Student: The target is an antibiotic biosynthesis monooxygenase from Ktedonobacterales: MIIVVFKHRPRAGVNLQEYDQFIKDLYLLGKQIPGFLSVSEYSAENGDRVAIEHFATMQALEQWRAFPEHIRMIQLGWERFYGSYTAQVCTTVSSVSWSVDSPVVKEEKG

The starting minibinder is: MFRYEPSEEGAERISVDEFTEALKNAEEIKMLDFNAWEIRDKDGKRYLLFWTEKHEFFIKELD

Here is the predicted structure of the unmutated complex.
């Protein structure tokens, strides 16, 4: 499993409703990529945003990054929306999950 | 850090539309970095495609 940590911050003065729509449209587009498993978007109180993207394989991430419509969205982000961003590509070493409503602990390696 | 410099590569600047069309029509795509690809088109020609921190798109024929 490949995880991308996409940290981003809106450009100063941008309309935040338009920014939120831009991010929503970006990830609606990502759902068309086979092996794009999920994305979770988080906002910090200081205005920073982070998306945690999950891909089944490195090939799925490569398809997403080469997807023409995604590249057009990158350009639009440069022109109108992003103040800054970073992206870190990670592999899962192990994972565990738990929920109070379904207390099953799952551990994955690799 | 962006590794690809247009002048050092001998690359031609192209539009985002030309860049994305080249990727869309490629027979094979190999990601070299987050911003750089090697492609092979239907005629077997190979290209380097990359974008830079100045938000510009480039192509270079590799043969």
């Amino acid at each position: 499993m490949i995880i991308v940590v996409f940290k981003h911050r809106p450009r100063a003065g941008v309309n935040l409703q338009e920014y939120d729509q831009f991010i929503k449209d970006l990830y609606l587009l990502g759902k068309q990529i086979p092996g794009f498993l999920s994305v979770s978007e988080y906002s910090a109180e200081n205005g920073d945003r982070v998306a945690i993207e999950h891909f089944a394989t490195m090939q799925a991430l490569e398809q997403w990054r080469a997807f023409p419509e995604h590249i057009r969205m990158i350009q639009l982000g440069w022109e109108r929306f992003y103040g800054s961003y970073t992206a870190q590509v990670c592999t899962t070493v192990s994972s565990v999950s738990w929920s109070v409503d379904s207390p099953v602990v799952k551990e994955e390696k690799g | 850090m962006f590794r690809y410099e247009p002048s050092e590569e001998g690359a031609e600047r192209i539009s985002v539309d030309e860049f994305t069309e080249a990727l869309k029509n490629a027979e094979e795509i190999k990601m070299l970095d987050f911003n750089a690809w090697e492609i092979r088109d239907k005629d077997g020609k190979r290209y380097l495609l990359f974008w830079t921190e100045k938000h510009e798109f480039f192509i270079k024929e590799l043969d």

Tutor: Every structure and binding effect here is computed rather than measured.

Student: The binder's helix residue Lys24 grazes target Pro68. Does the binder bind better with K24R?

Tutor: Yes, the prediction is better, so this becomes the parent sequence. Arg24 rests against Pro68, and that fuller contact may outweigh having target Arg72's like charge nearby.

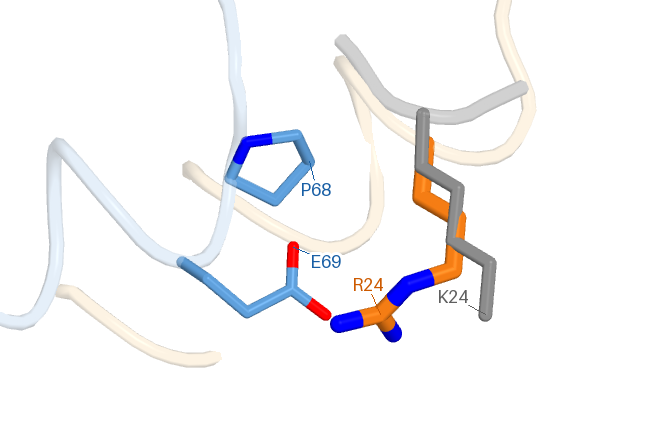
K24R beside target Pro68 and Glu69, with the old side chain gray, the new one orange and target residues blue. In every panel, a dashed line is a polar contact in that particular model; the text goes by what most predictions agree on, which may be fewer bonds.

Student: Leu23, on the same helix, lightly brushes target Ala66, Pro68 and Ile71. What is your verdict on L23R?

Tutor: A large predicted hindrance, leaving no reliable placement on the target. That nonpolar patch probably suits a long, charged side chain poorly.

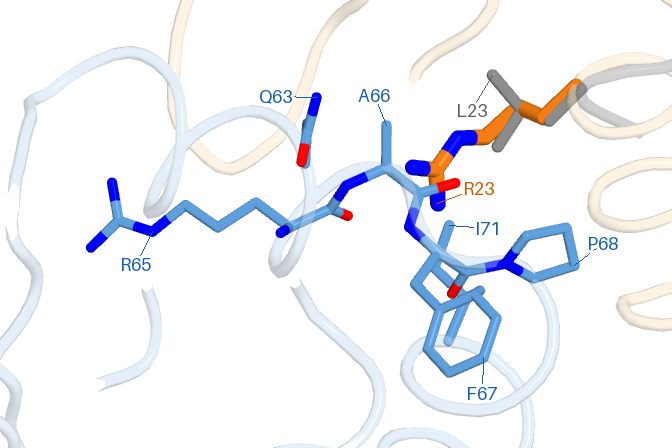
L23R overlaid on the parent's pose, near target Ala66, Pro68 and Ile71.

Student: On the binder's strands, Met31 lies against target Glu62 and Arg65, and Phe57 against Ile71, Gln75 and Trp78. Good or bad for binding: M31L+F57H?

Tutor: Very bad, as modelled, with no convincing complex. The smaller, more polar histidine may cover Ile71 and Trp78 poorly, but either change could be responsible.

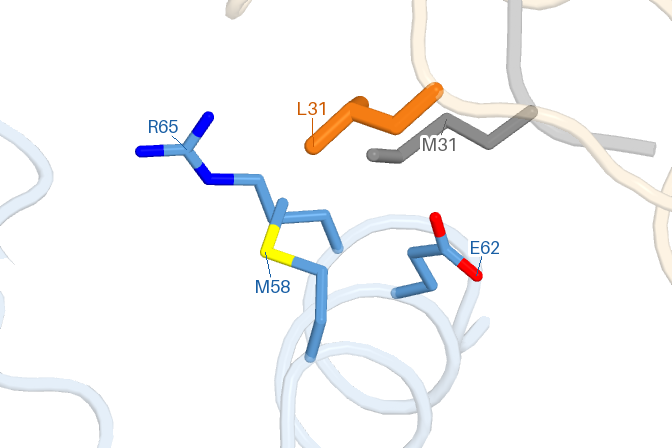
M31L with target Met58, Glu62 and Arg65.

Student: In the binder's helix, Asp17 forms a salt bridge with target Arg72, and Phe19 touches Ile71. How does D17E+F19V change affinity?

Tutor: It probably lowers it sharply, and the predicted docking becomes uncertain. Valine may fall short of Ile71, or the longer glutamate may misplace the charge.

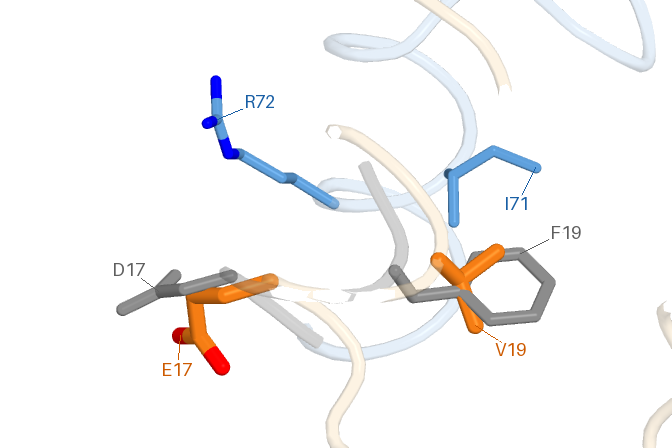
D17E+F19V with target Ile71 and Arg72.

Student: Thr20, also in the helix, contacts target Pro68 and Ile71 and hydrogen-bonds to Arg72. Is binding better with T20A?

Tutor: Yes, it is predicted to be better, and the change is kept. Ala20 gives up the hydrogen bond but sits against Pro68 and Arg72. Binder Val16 and Leu23 now pack against Ile71, and Glu21 forms a salt bridge with Arg72. A smaller side chain may let the helix settle closer.

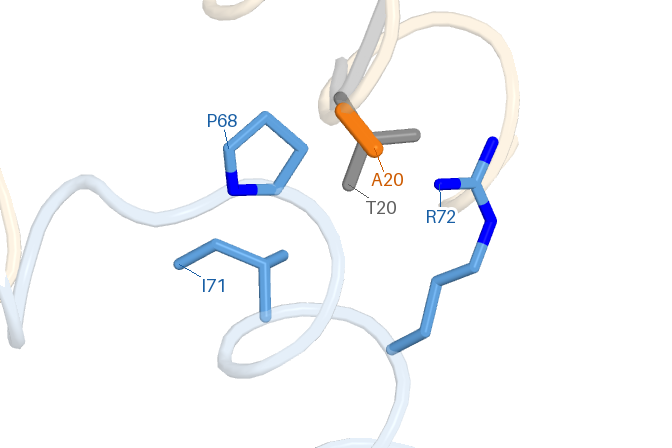
T20A with target Pro68, Ile71 and Arg72.

Student: Given that bridge from Glu21 to target Arg72, is E21W a help, a hindrance or neither?

Tutor: A major hindrance in the prediction. Trp21 finds no lasting contact with the target, so the charge pairing seems to be lost with nothing in return.

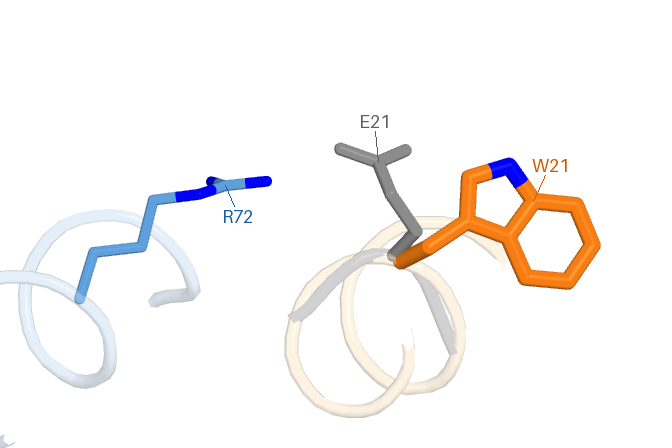
E21W with target Arg72.

Student: The helix's Val16 nestles against target Ile71, Arg72 and Gln75. Is V16L good or bad?

Tutor: Predicted to be very bad, with no dependable binding position. Leucine is also hydrophobic, so its extra reach or different shape may be the problem.

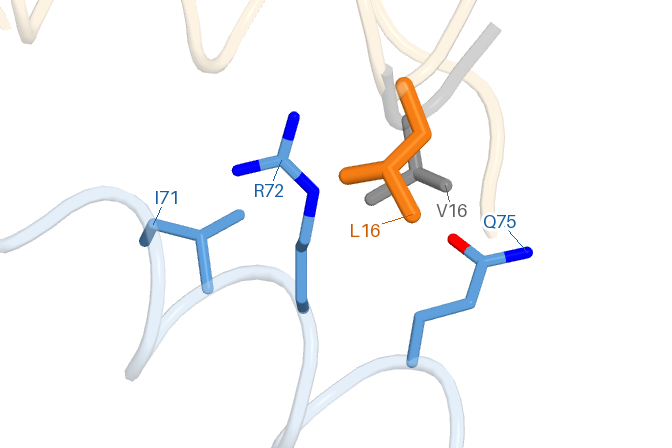
V16L with target Ile71, Arg72 and Gln75.

Student: Asp17 pairs with target Arg72, while Arg24, near that same arginine, touches Pro68 and now bridges to Glu69. What does D17E+R24D do to affinity?

Tutor: The prediction is a steep drop. Glu17 only skims Arg72, Asp24 keeps Pro68 but loses Glu69, and binder Glu21's bridge goes too. Losing these charge pairs probably explains it, though I can't divide the blame between the changes.

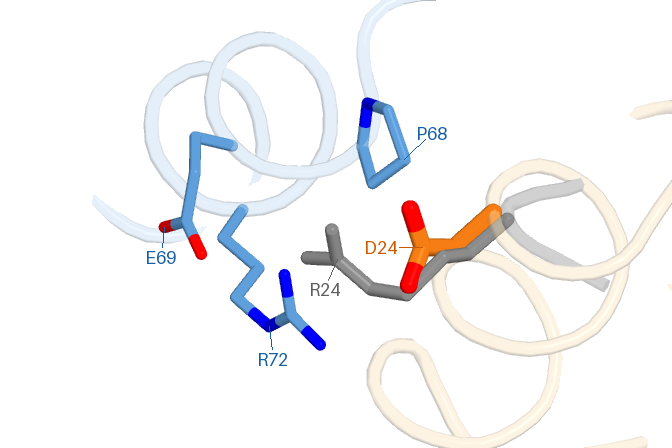
R24D with target Pro68, Glu69 and Arg72.

Student: His55, on the binder's last strand, leans on target Trp78. Does H55I improve binding?

Tutor: No, it is computed to be far worse, without a trustworthy pose. A flat ring may fit against tryptophan better than branched isoleucine does.

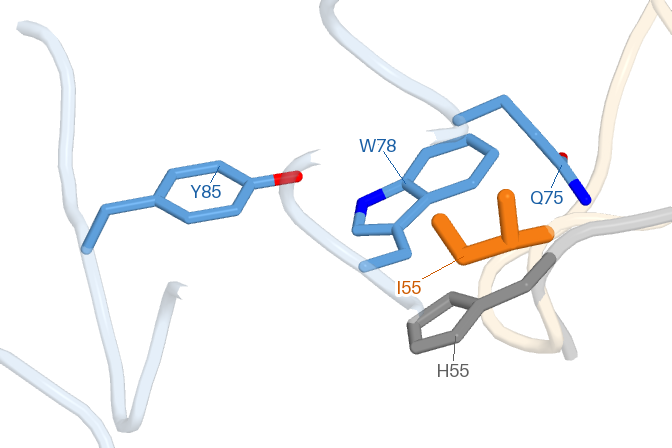
H55I overlaid on the parent's pose, near target Gln75, Trp78 and Tyr85.

Student: Met31 still meets target Glu62 and Arg65, and His55 meets Trp78. Your verdict on M31F+H55G?

Tutor: A severe predicted hindrance, with the binder's placement in doubt. Glycine leaves no side chain for Trp78, and phenylalanine may crowd the charged pair, but their effects can't be separated.

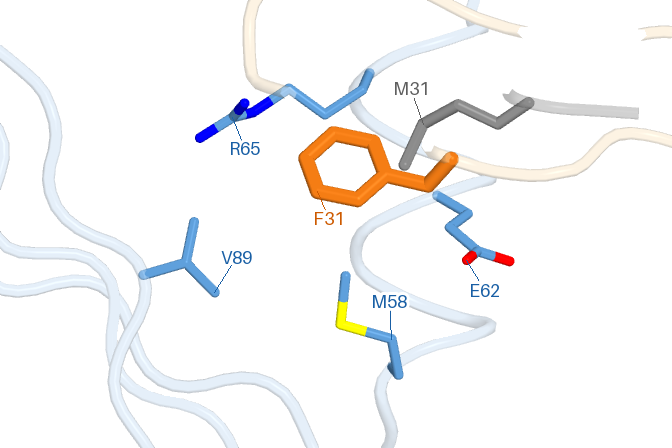
M31F with target Met58, Glu62, Arg65 and Val89.

Student: What about D17E+H55P, replacing the binder's partners for target Arg72 and Trp78: good or bad?

Tutor: Very bad by prediction, and no credible complex emerges. Proline could disrupt the strand as well as remove the ring, although Glu17 may contribute.

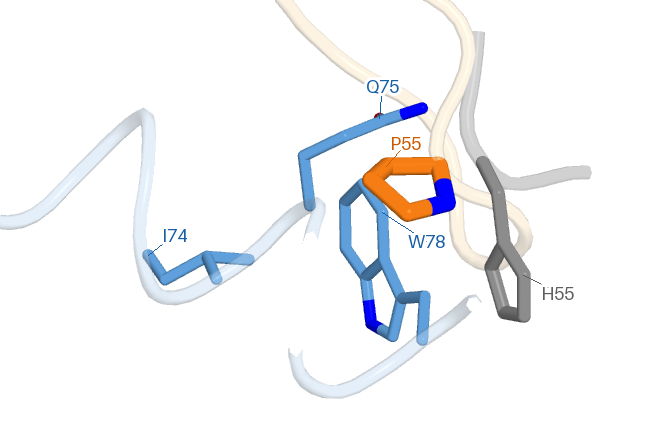
H55P overlaid on the parent's pose, near target Ile74, Gln75 and Trp78.

Student: Phe19 rests on target Ile71. How does F19L alone affect affinity?

Tutor: It is expected to lower it greatly. Leu19 still touches Ile71, and binder Phe34 gains packing and a backbone hydrogen bond with target Arg65. But binder Ala20 and Glu21 lose Arg72, and Phe57 loses Ile71. The larger ring may hold the helix and sheet in position.

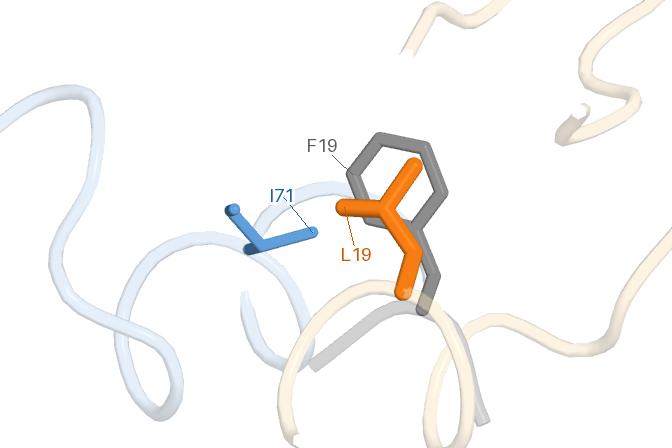
F19L with target Ile71.

Student: Met1, at the binder's tip, has no stable target contact, while Met31 lies against target Glu62 and Arg65. Is binding better with M1G+M31N?

Tutor: Yes, better as modelled, and both enter the parent sequence. Asn31 keeps Glu62 and hydrogen-bonds to Arg65, while binder Ile29 gains contact with target Ala66. A polar amide plausibly suits those charged neighbours, and Gly1 stays off the interface, but neither change is tested alone.

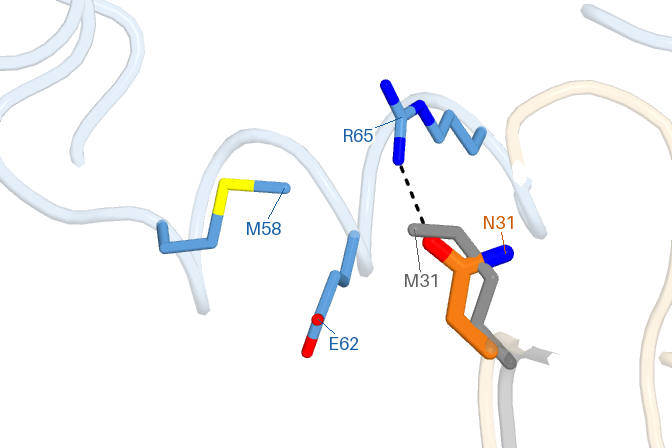
M31N with target Met58, Glu62 and Arg65.

Student: Phe57 spans target Ile71, Gln75 and Trp78. Does F57L help or hinder?

Tutor: It is predicted to hinder. Leu57 retains only Trp78, apparently being too small to span the patch.

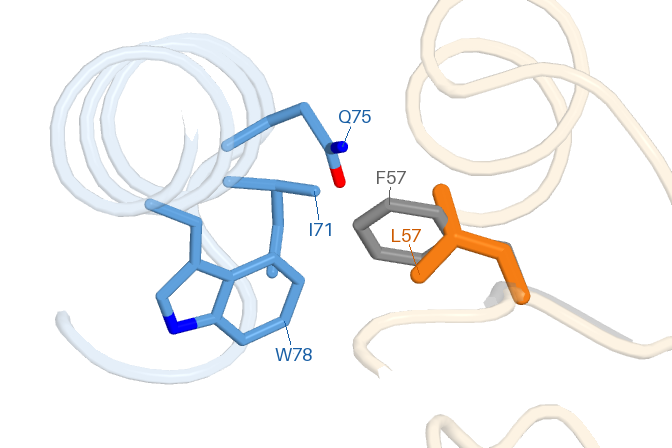
F57L with target Ile71, Gln75 and Trp78.

Student: And F57W, replacing the same ring against those target residues: good or bad?

Tutor: Good, the prediction says, and it is carried forward. Trp57 keeps those contacts, adds target Ile74 and hydrogen-bonds to Gln75. Binder Ala20 also gains packing with Ile71, and Asn31 with Arg65. The broader ring and its NH group probably fit this partly polar surface better.

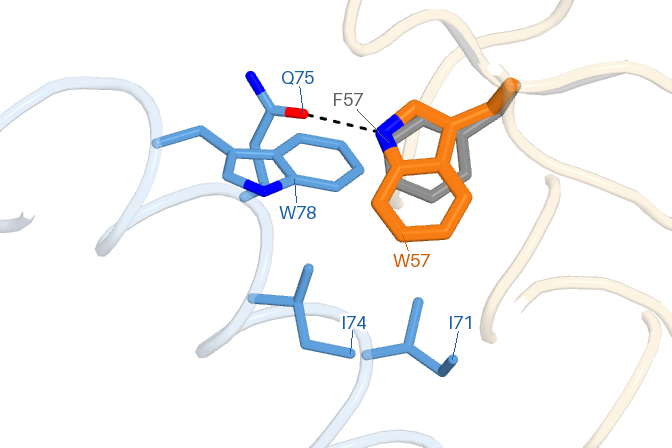
F57W with target Ile71, Ile74, Gln75 and Trp78.

Student: Leu23 now sits against target Ala66 and Ile71. How does L23Y change affinity?

Tutor: It probably lowers it drastically, as no well-defined pose is predicted. Like arginine, tyrosine may be too large and polar for this spot.

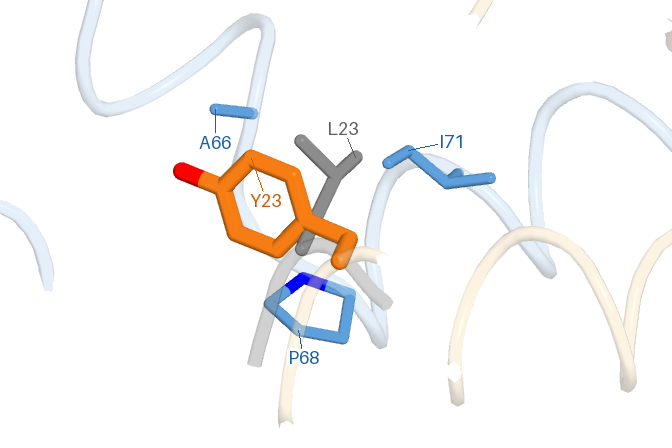
L23Y with target Ala66, Pro68 and Ile71.

Student: Ala20 touches target Pro68, Ile71 and Arg72. Does the binder do better with A20V?

Tutor: No, its predicted binding is worse. Val20 keeps those contacts, but binder Glu21 loses its bridge to Arg72, and Leu23 and Trp37 lose target Ala66. Branched like the original threonine, valine may prop the helix away.

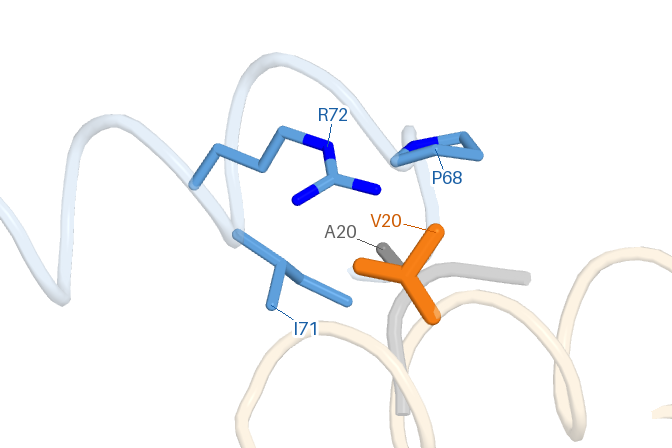
A20V with target Pro68, Ile71 and Arg72.

Student: Which design is best overall?

Tutor: The one carrying M1G+T20A+K24R+M31N+F57W, with a confidently modelled interface and far better predicted binding than the start: GFRYEPSEEGAERISVDEFAEALRNAEEIKNLDFNAWEIRDKDGKRYLLFWTEKHEWFIKELD

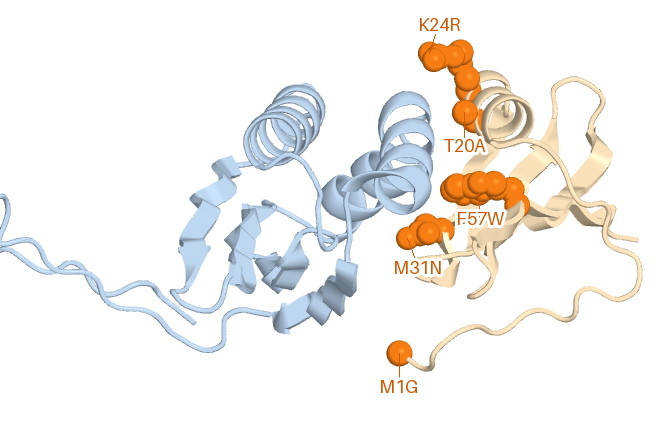
The final complex, with the target pale blue, the binder pale orange and side chains that differ from the start as orange spheres.

Student: So what does this target want from a binder?

Tutor: The predictions favor close nonpolar packing around target Ile71, using binder Val16, Phe19 and Leu23, with a small alanine at 20. They favor tryptophan at 57 across target Ile71, Ile74, Gln75 and Trp78, and histidine's ring at 55 against Trp78. Binder Trp37, Trp51 and Phe34 add aromatic contacts, though their importance is untested.

Around that core, they favor complementary charges: binder Asp17 and Glu21 for target Arg72, and Arg24 for Glu69. Asparagine at 31 appears to suit target Glu62 and Arg65, although it only appears together with M1G.

They argue against extra bulk at binder positions 16, 20 and 23, smaller side chains at 19 and 57, and giving up the ring at 55 or the salt bridges.